The target was a PadR family transcriptional regulator from a Mycoplasmatota bacterium, possibly a single domain of the full protein. Its site was a largely helical surface carrying both charged and hydrophobic side chains.

Target sequence: MDTQFKKGVVEVCVLNELKKEDTYGYKLVKSLSLVLEIGESTIYTMLRKLTNDGNLEVYEREGTDGPRRKYYSLTGIGNKRLLILIDEWELFSTKVNNLIGGLENE

The binder was an antibody Fv, with its heavy chain (HC) and light chain (LC) each numbered sequentially. Residues without a chain label belong to the target.

Starting Fv: VH: QVQLVQSGAEVRKPGASVTVSCKTSGYTFADHPMVWVRQAPGQGLEWMGVIFRTKTLTYFAQKFKGRVTLTRDTSTSTVFMELSSLRSDDTAIYYCARVRPTDDPELDPLTLDFWGQGTLVTVSS VL: DIVMTQSPLSLPVTPGEAASISCRSSQSLQQSDLPALLDWYLQKPGQSPQLLIYLASNRFTGVPHRFSGSGSGTEFTLKISRVEAEDVGVYYCMQSLELITFGQGTKVEIK

This is the structural model for those sequences.
Amino acid sequence: MDTQFKKGVVEVCVLNELKKEDTYGYKLVKSLSLVLEIGESTIYTMLRKLTNDGNLEVYEREGTDGPRRKYYSLTGIGNKRLLILIDEWELFSTKVNNLIGGLENE
Amino acid sequence: QVQLVQSGAEVRKPGASVTVSCKTSGYTFADHPMVWVRQAPGQGLEWMGVIFRTKTLTYFAQKFKGRVTLTRDTSTSTVFMELSSLRSDDTAIYYCARVRPTDDPELDPLTLDFWGQGTLVTVSS
Amino acid sequence: DIVMTQSPLSLPVTPGEAASISCRSSQSLQQSDLPALLDWYLQKPGQSPQLLIYLASNRFTGVPHRFSGSGSGTEFTLKISRVEAEDVGVYYCMQSLELITFGQGTKVEIK
Repeated sequence: MDTQFKKGVVEVCVLNELKKEDTYGYKLVKSLSLVLEIGESTIYTMLRKLTNDGNLEVYEREGTDGPRRKYYSLTGIGNKRLLILIDEWELFSTKVNNLIGGLENE
Repeated sequence: QVQLVQSGAEVRKPGASVTVSCKTSGYTFADHPMVWVRQAPGQGLEWMGVIFRTKTLTYFAQKFKGRVTLTRDTSTSTVFMELSSLRSDDTAIYYCARVRPTDDPELDPLTLDFWGQGTLVTVSS
Repeated sequence: DIVMTQSPLSLPVTPGEAASISCRSSQSLQQSDLPALLDWYLQKPGQSPQLLIYLASNRFTGVPHRFSGSGSGTEFTLKISRVEAEDVGVYYCMQSLELITFGQGTKVEIK
């Protein structure tokens, strides 16, 4: 899949995972890279952008399974951004599916 | 033109529930989120929550979480606000307000461009 | 949570005078160099609130030019160049950077 097409959805996926719980960068990047089949550098770039924009905060703490790590937390700004993006995605994906016609083996 | 017409005044006892409707016209209902705001007698405006364009996506101010439900019916272009476990301090005028569309994908404002006329809900024993 | 603080809370004016209302937020309402997510509303006596200014400085359709908004970051001002009797009511600032918070309101009345 074209990287620019995937880039449009990486933001909402990152924000959504951090809505569930705070987590550290390596864990988040590995899980999303696997699921979305995208390069890890793309996800790290998104984490930096979202942090610089005020959508995420970074803090350090000792991990439950090991050494001190940088954890990401969703801010109130990021939470609103997530809600907007979920709403946009659901409307857009519905329109696209209607336009291309769902293909089913029935 | 754009109109948001709310249901009439309600009187309830403590512990009951109330539903206020907000019927819209003059625009494409499915294109705009709706916000609910209340105003207790002699007090300022207080945000309660938002229902987005998808019928399952809502978000509430912490004070109201667990007591407020927002739903919408696209076939009638109507949004419904239900407040449960009513208390005397829930006596207020309740407003629906439409979120203004934005042209800029980098901005996520929740500007409220058109408001309903308000619905007085009185909670008394 | 973002706290919005208005001053003054009560503003008696003589018709024809200028009026100025301040709104301060507990954190910046701007992301980068983008416009601040700060709106102004007027609630006339017995009426619903109405939008006056959005994104700090843009007049909403039909709002008279005597209303102007300014400010950035954490400090915002609504000015009425020549107050008219129809301008009486309560003015609210509202942030929507972090969902929604209203200021306490500023009651403008004729003295």

All structures and binding effects described here came from computation, not from measurement. Each candidate was compared with its parent, the best design up to that point.

## Candidate 1: HC T54E

In terms of predicted binding, HC T54E was a large step backward from the parent. The CDR-H2 threonine had lain against E90 and L91 while its backbone hydrogen-bonded to D87. The variant had no reliable pose, but placing a carboxylate beside two acidic residues plausibly caused repulsion. The substitution was dropped.

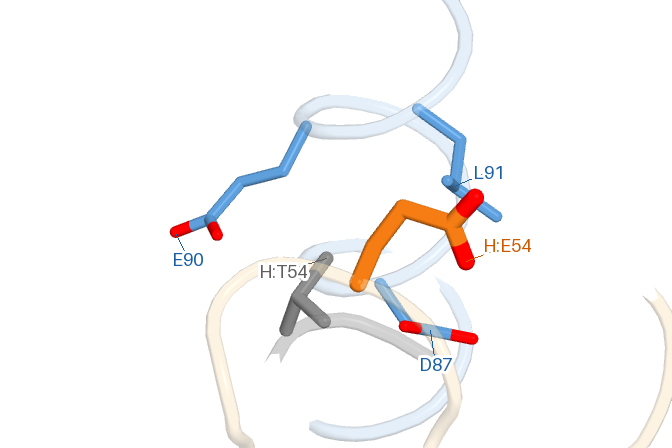
HC T54E is overlaid on the parent's pose near D87, E90 and L91, with the old side chain gray, the new one orange and target residues blue. In every panel, a dashed line is a polar contact in that particular model; a bond that most other predictions lack is treated as absent in the text.

## Candidate 2: HC L57W, HC Y59R, LC Q27N

Together, HC L57W, HC Y59R and LC Q27N were a heavy loser for predicted binding. In CDR-H2, HC L57 had rested on L83, I86 and D87, while HC Y59 touched L83 and hydrogen-bonded to N79. LC Q27, in CDR-L1, had only grazed I77. The variant could not be placed with confidence. Added bulk or charge over a hydrophobic patch may have been responsible, but no substitution could be singled out, and none was kept.

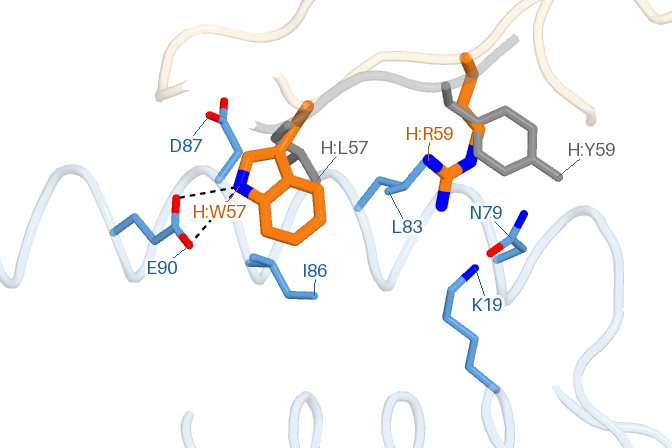
HC L57W and HC Y59R are shown with K19, N79, L83, I86, D87 and E90.

## Candidate 3: HC R53K

With HC R53K, the binder was expected to bind worse. Lysine preserved this CDR-H2 position's backbone hydrogen bond to D87 and its packing against D87 and L91, but lost the salt bridge to D87. A new hydrogen bond from HC T54 to E90 did not make up the difference. Arginine's longer reach and broad guanidinium group probably suited the aspartate better, and it stayed.

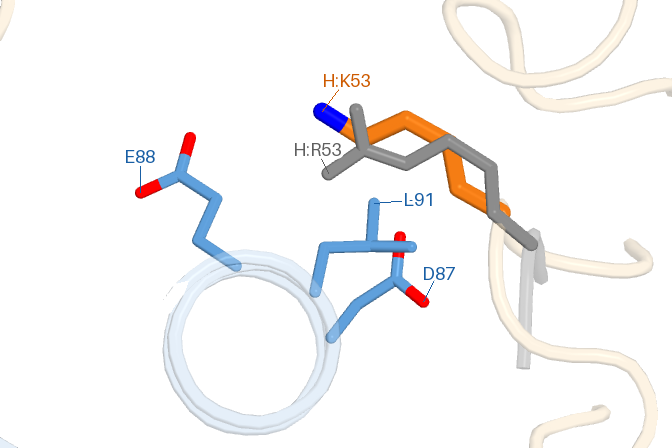
HC R53K is shown with D87, E88 and L91.

## Candidate 4: HC A30S, HC R100Q, HC T111S

For predicted binding, HC A30S, HC R100Q and HC T111S amounted to neither a gain nor a loss. None of the original residues had touched the target consistently. The CDR-H1 serine now just brushed L91, and both CDR-H3 positions remained without steady contact, consistent with the flat result. The parent was retained.

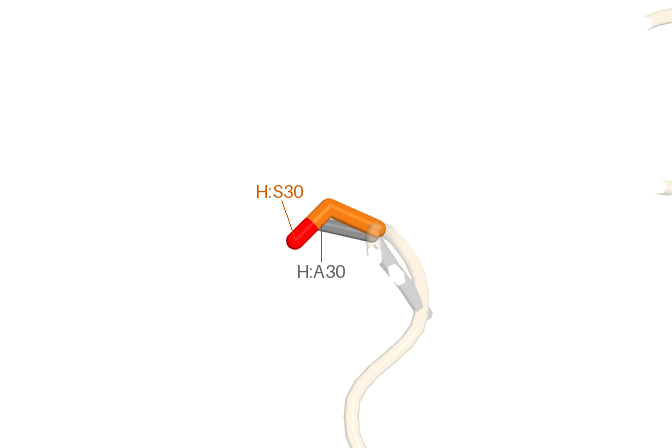
HC A30S is shown, with no target residue near enough to draw.

## Candidate 5: HC F52R

HC F52R counted as a severe loser for modelled binding. The CDR-H2 phenylalanine had lain against L83 and D87, and its replacement left no trustworthy pose. Although arginine might in principle pair with D87, the result suggested that a nonpolar ring over L83 mattered more. The substitution was rejected.

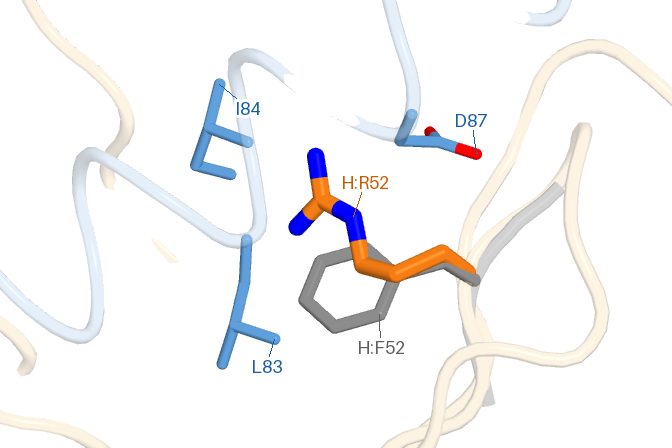
HC F52R is overlaid on the parent's pose beside L83, I84 and D87.

## Candidate 6: LC S96D

As for LC S96D, the binder ended up with better predicted binding. Both serine and aspartate at this CDR-L3 position hydrogen-bonded to K80 through the backbone, and the only new contact was between HC T54 and D87. The contacts therefore did not readily explain the gain, although negative charge near K80 may have helped. This candidate became the parent.

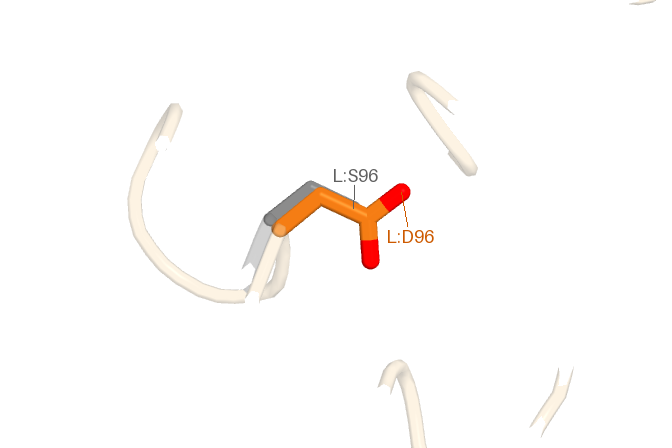
LC S96D is shown, with no target residue within drawing range.

## Candidate 7: LC L99F

In computed binding, LC L99F was an improvement over the parent. The CDR-L3 leucine had touched only K80, whereas phenylalanine spanned N79, K80 and L83, its broad ring apparently covering more of the helix. Elsewhere, HC K55 gained packing and a salt bridge with E90, while HC T54 lost its packing on D87 and HC Y59 its hydrogen bond to N79. The substitution was carried forward.

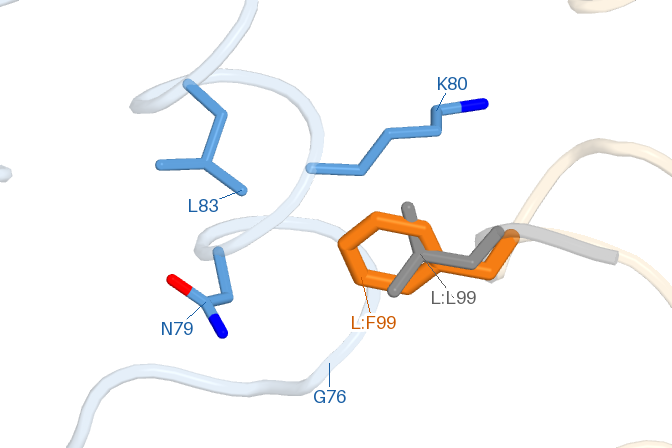
LC L99F is shown with G76, N79, K80 and L83.

## Candidate 8: HC L57I

HC L57I could be called neutral for predicted binding. In this parent, the leucine contacted I86 and D87. Isoleucine kept both and also reached L83, without evident benefit. The patch seemed to accept either of these equally sized aliphatic side chains, and leucine remained.

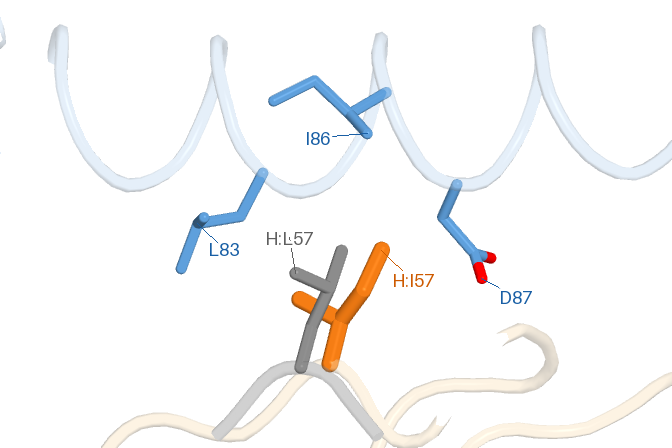
HC L57I is shown with L83, I86 and D87.

## Candidate 9: HC P33F, HC Y59F, LC S32R

With HC P33F, HC Y59F and LC S32R, the binder was predicted to bind better. In CDR-H1, phenylalanine reached I84, where proline had made no steady target contact. HC F59 kept the tyrosine's packing on L83, shedding a hydroxyl that no longer bonded to N79. In CDR-L1, arginine exchanged the serine's hydrogen bond to D53 for a salt bridge and lay against N52 and D53.

Meanwhile, HC K55 lost its contacts with E90, and HC T54 parted from L91. The added hydrophobic contact and the new charge pair were both plausible contributors, but their shares could not be separated. All three substitutions entered the new parent.

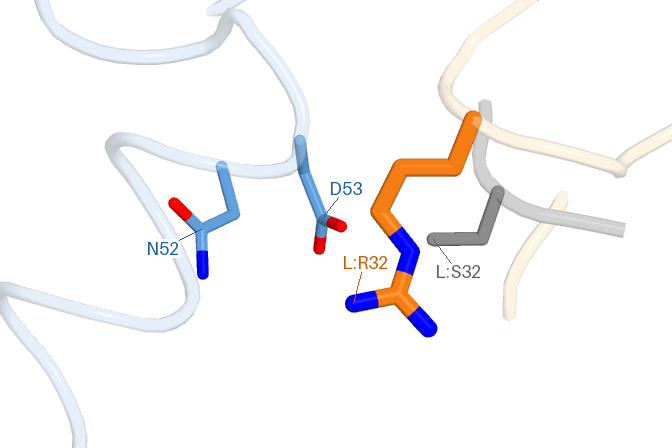
LC S32R is shown with N52 and D53.

## Candidate 10: LC F99L

The reversion LC F99L was a step backward in predicted binding. Leucine again touched only K80, giving up N79 and L83. New contacts of HC F59 with N79 and LC Q31 with I77 did not compensate. This supported the value of the ring in a second background, and phenylalanine was kept.

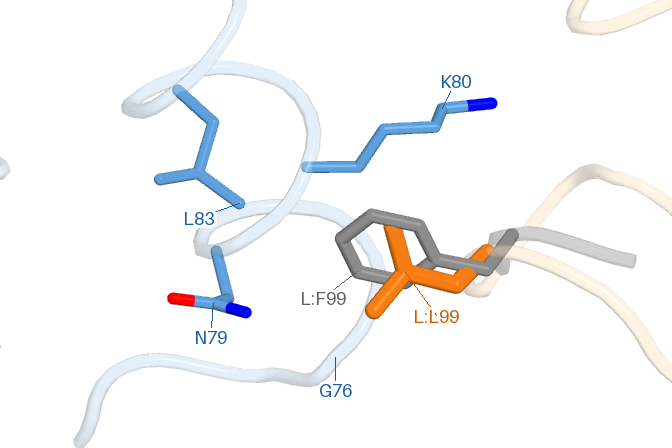
LC F99L is shown with G76, N79, K80 and L83.

## Candidate 11: LC L97N

LC L97N came out a loser for computed binding. Like leucine, asparagine at this CDR-L3 position touched I77 and made a backbone hydrogen bond to K80. LC E98 gained contact with I77, while LC F99 lost N79. A polar amide was probably a poorer partner for the isoleucine, even though the contact persisted. Leucine stayed.

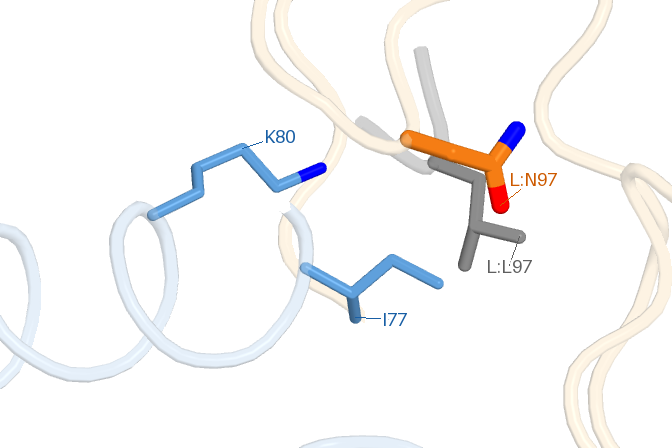
LC L97N is shown with I77 and K80.

## Candidate 12: HC F52Q, HC L110V, LC F99Y

As for HC F52Q, HC L110V and LC F99Y, the binder was expected to bind far worse. The glutamine retained L83 and D87 and hydrogen-bonded to the L83 backbone, but lost the phenylalanine's contact with I84. In CDR-H3, the shorter valine scarcely reached K80, against which leucine had packed. The tyrosine merely skimmed G76 and N79 instead of covering N79, K80 and L83.

HC L57 also lost L83, and LC L97 lost its backbone bond to K80. New contacts of HC F33 with D87, HC T54 with L91 and LC E98 with I77 did not offset this. Packing seemed to have loosened across the center of the site, though no single substitution could be blamed. The set was discarded.

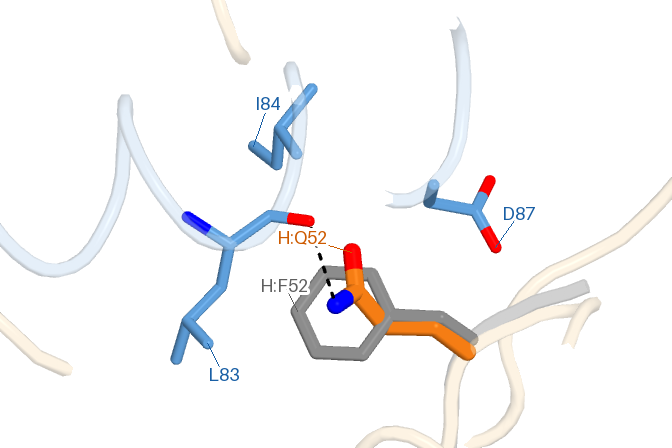
HC F52Q is shown with L83, I84 and D87.

## Candidate 13: HC F59A, HC D108E, LC L97W

In modelled binding, HC F59A, HC D108E and LC L97W fell behind the parent. Alanine gave up most of the ring's contact with L83. The CDR-H3 glutamate preserved the aspartate's backbone bond to K80, salt bridge to R81 and contact with I84, and added packing on R81. Tryptophan kept the leucine's contacts with I77 and K80. Elsewhere, LC Q31 gained packing on D53, and HC L110 lost K80. Reduced cover of L83 and K80 offered a possible explanation, but the effects were not isolated. None was retained.

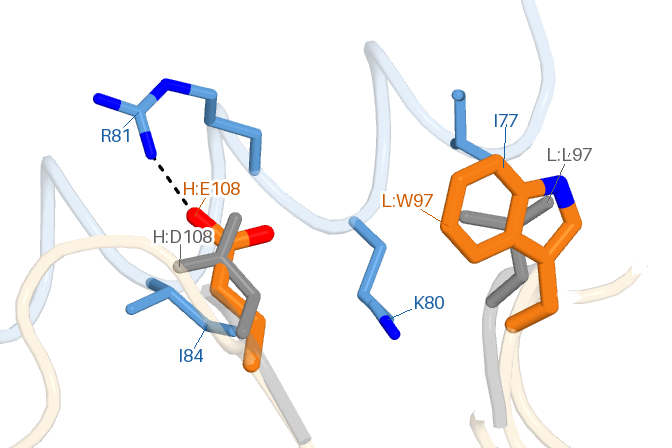
HC D108E and LC L97W are shown with I77, K80, R81 and I84.

## Candidate 14: LC E98D

LC E98D was neutral for predicted binding. Both acidic residues at this CDR-L3 position lay against G76, so side-chain length appeared to matter little. The parent stood.

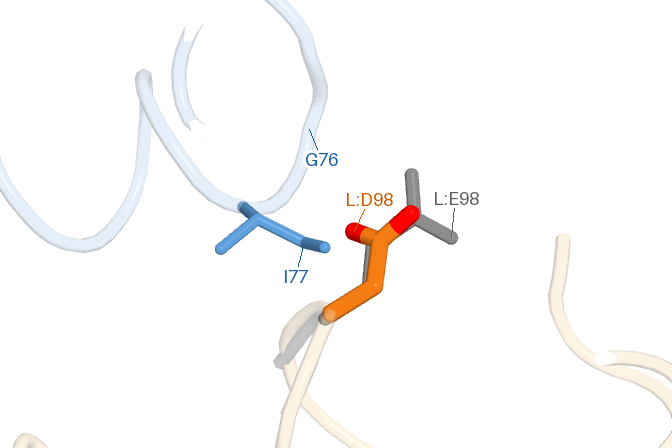
LC E98D is shown with G76 and I77.

## The resulting design

Candidate 9 was the best design overall, carrying HC P33F, HC Y59F, LC S32R, LC S96D and LC L99F. It was predicted to bind far better than the starting Fv, with a confidently modelled interface.

Final Fv: VH: QVQLVQSGAEVRKPGASVTVSCKTSGYTFADHFMVWVRQAPGQGLEWMGVIFRTKTLTFFAQKFKGRVTLTRDTSTSTVFMELSSLRSDDTAIYYCARVRPTDDPELDPLTLDFWGQGTLVTVSS VL: DIVMTQSPLSLPVTPGEAASISCRSSQSLQQRDLPALLDWYLQKPGQSPQLLIYLASNRFTGVPHRFSGSGSGTEFTLKISRVEAEDVGVYYCMQDLEFITFGQGTKVEIK

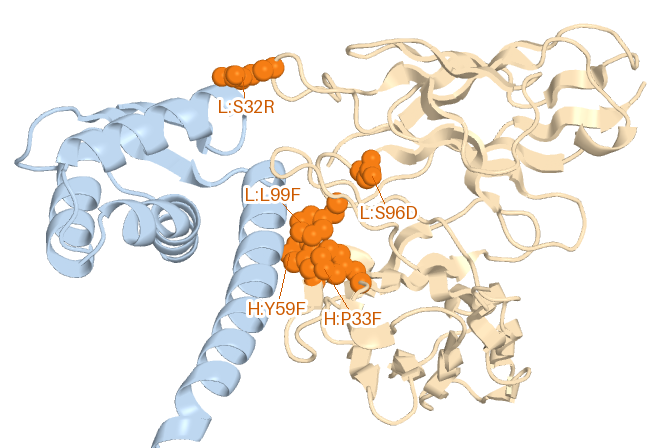
The final complex is shown with the target pale blue, the binder pale orange and the side chains that differ from the start as orange spheres.

## What the target wanted

The predictions favored nonpolar cover along the helical face bearing I77, L83, I84 and I86. Phenylalanine suited HC 52 and LC 99, leucine suited LC 97, and either leucine or isoleucine served at HC 57. HC F33, HC F59 and HC L110 added to this surface, though none was tested alone.

Around it, the favored design matched local charge: HC R53 paired with D87, LC R32 with D53, and HC D108 with R81. Aspartate was preferred to serine at LC 96. Backbone hydrogen bonds ran from CDR-H2 to D87, and from CDR-H3 and CDR-L3 to K80.

The predictions argued against glutamate at HC 54 beside the acidic D87 and E90, lysine in place of HC R53, arginine at HC 52, asparagine at LC 97, and trading the LC 99 ring for leucine.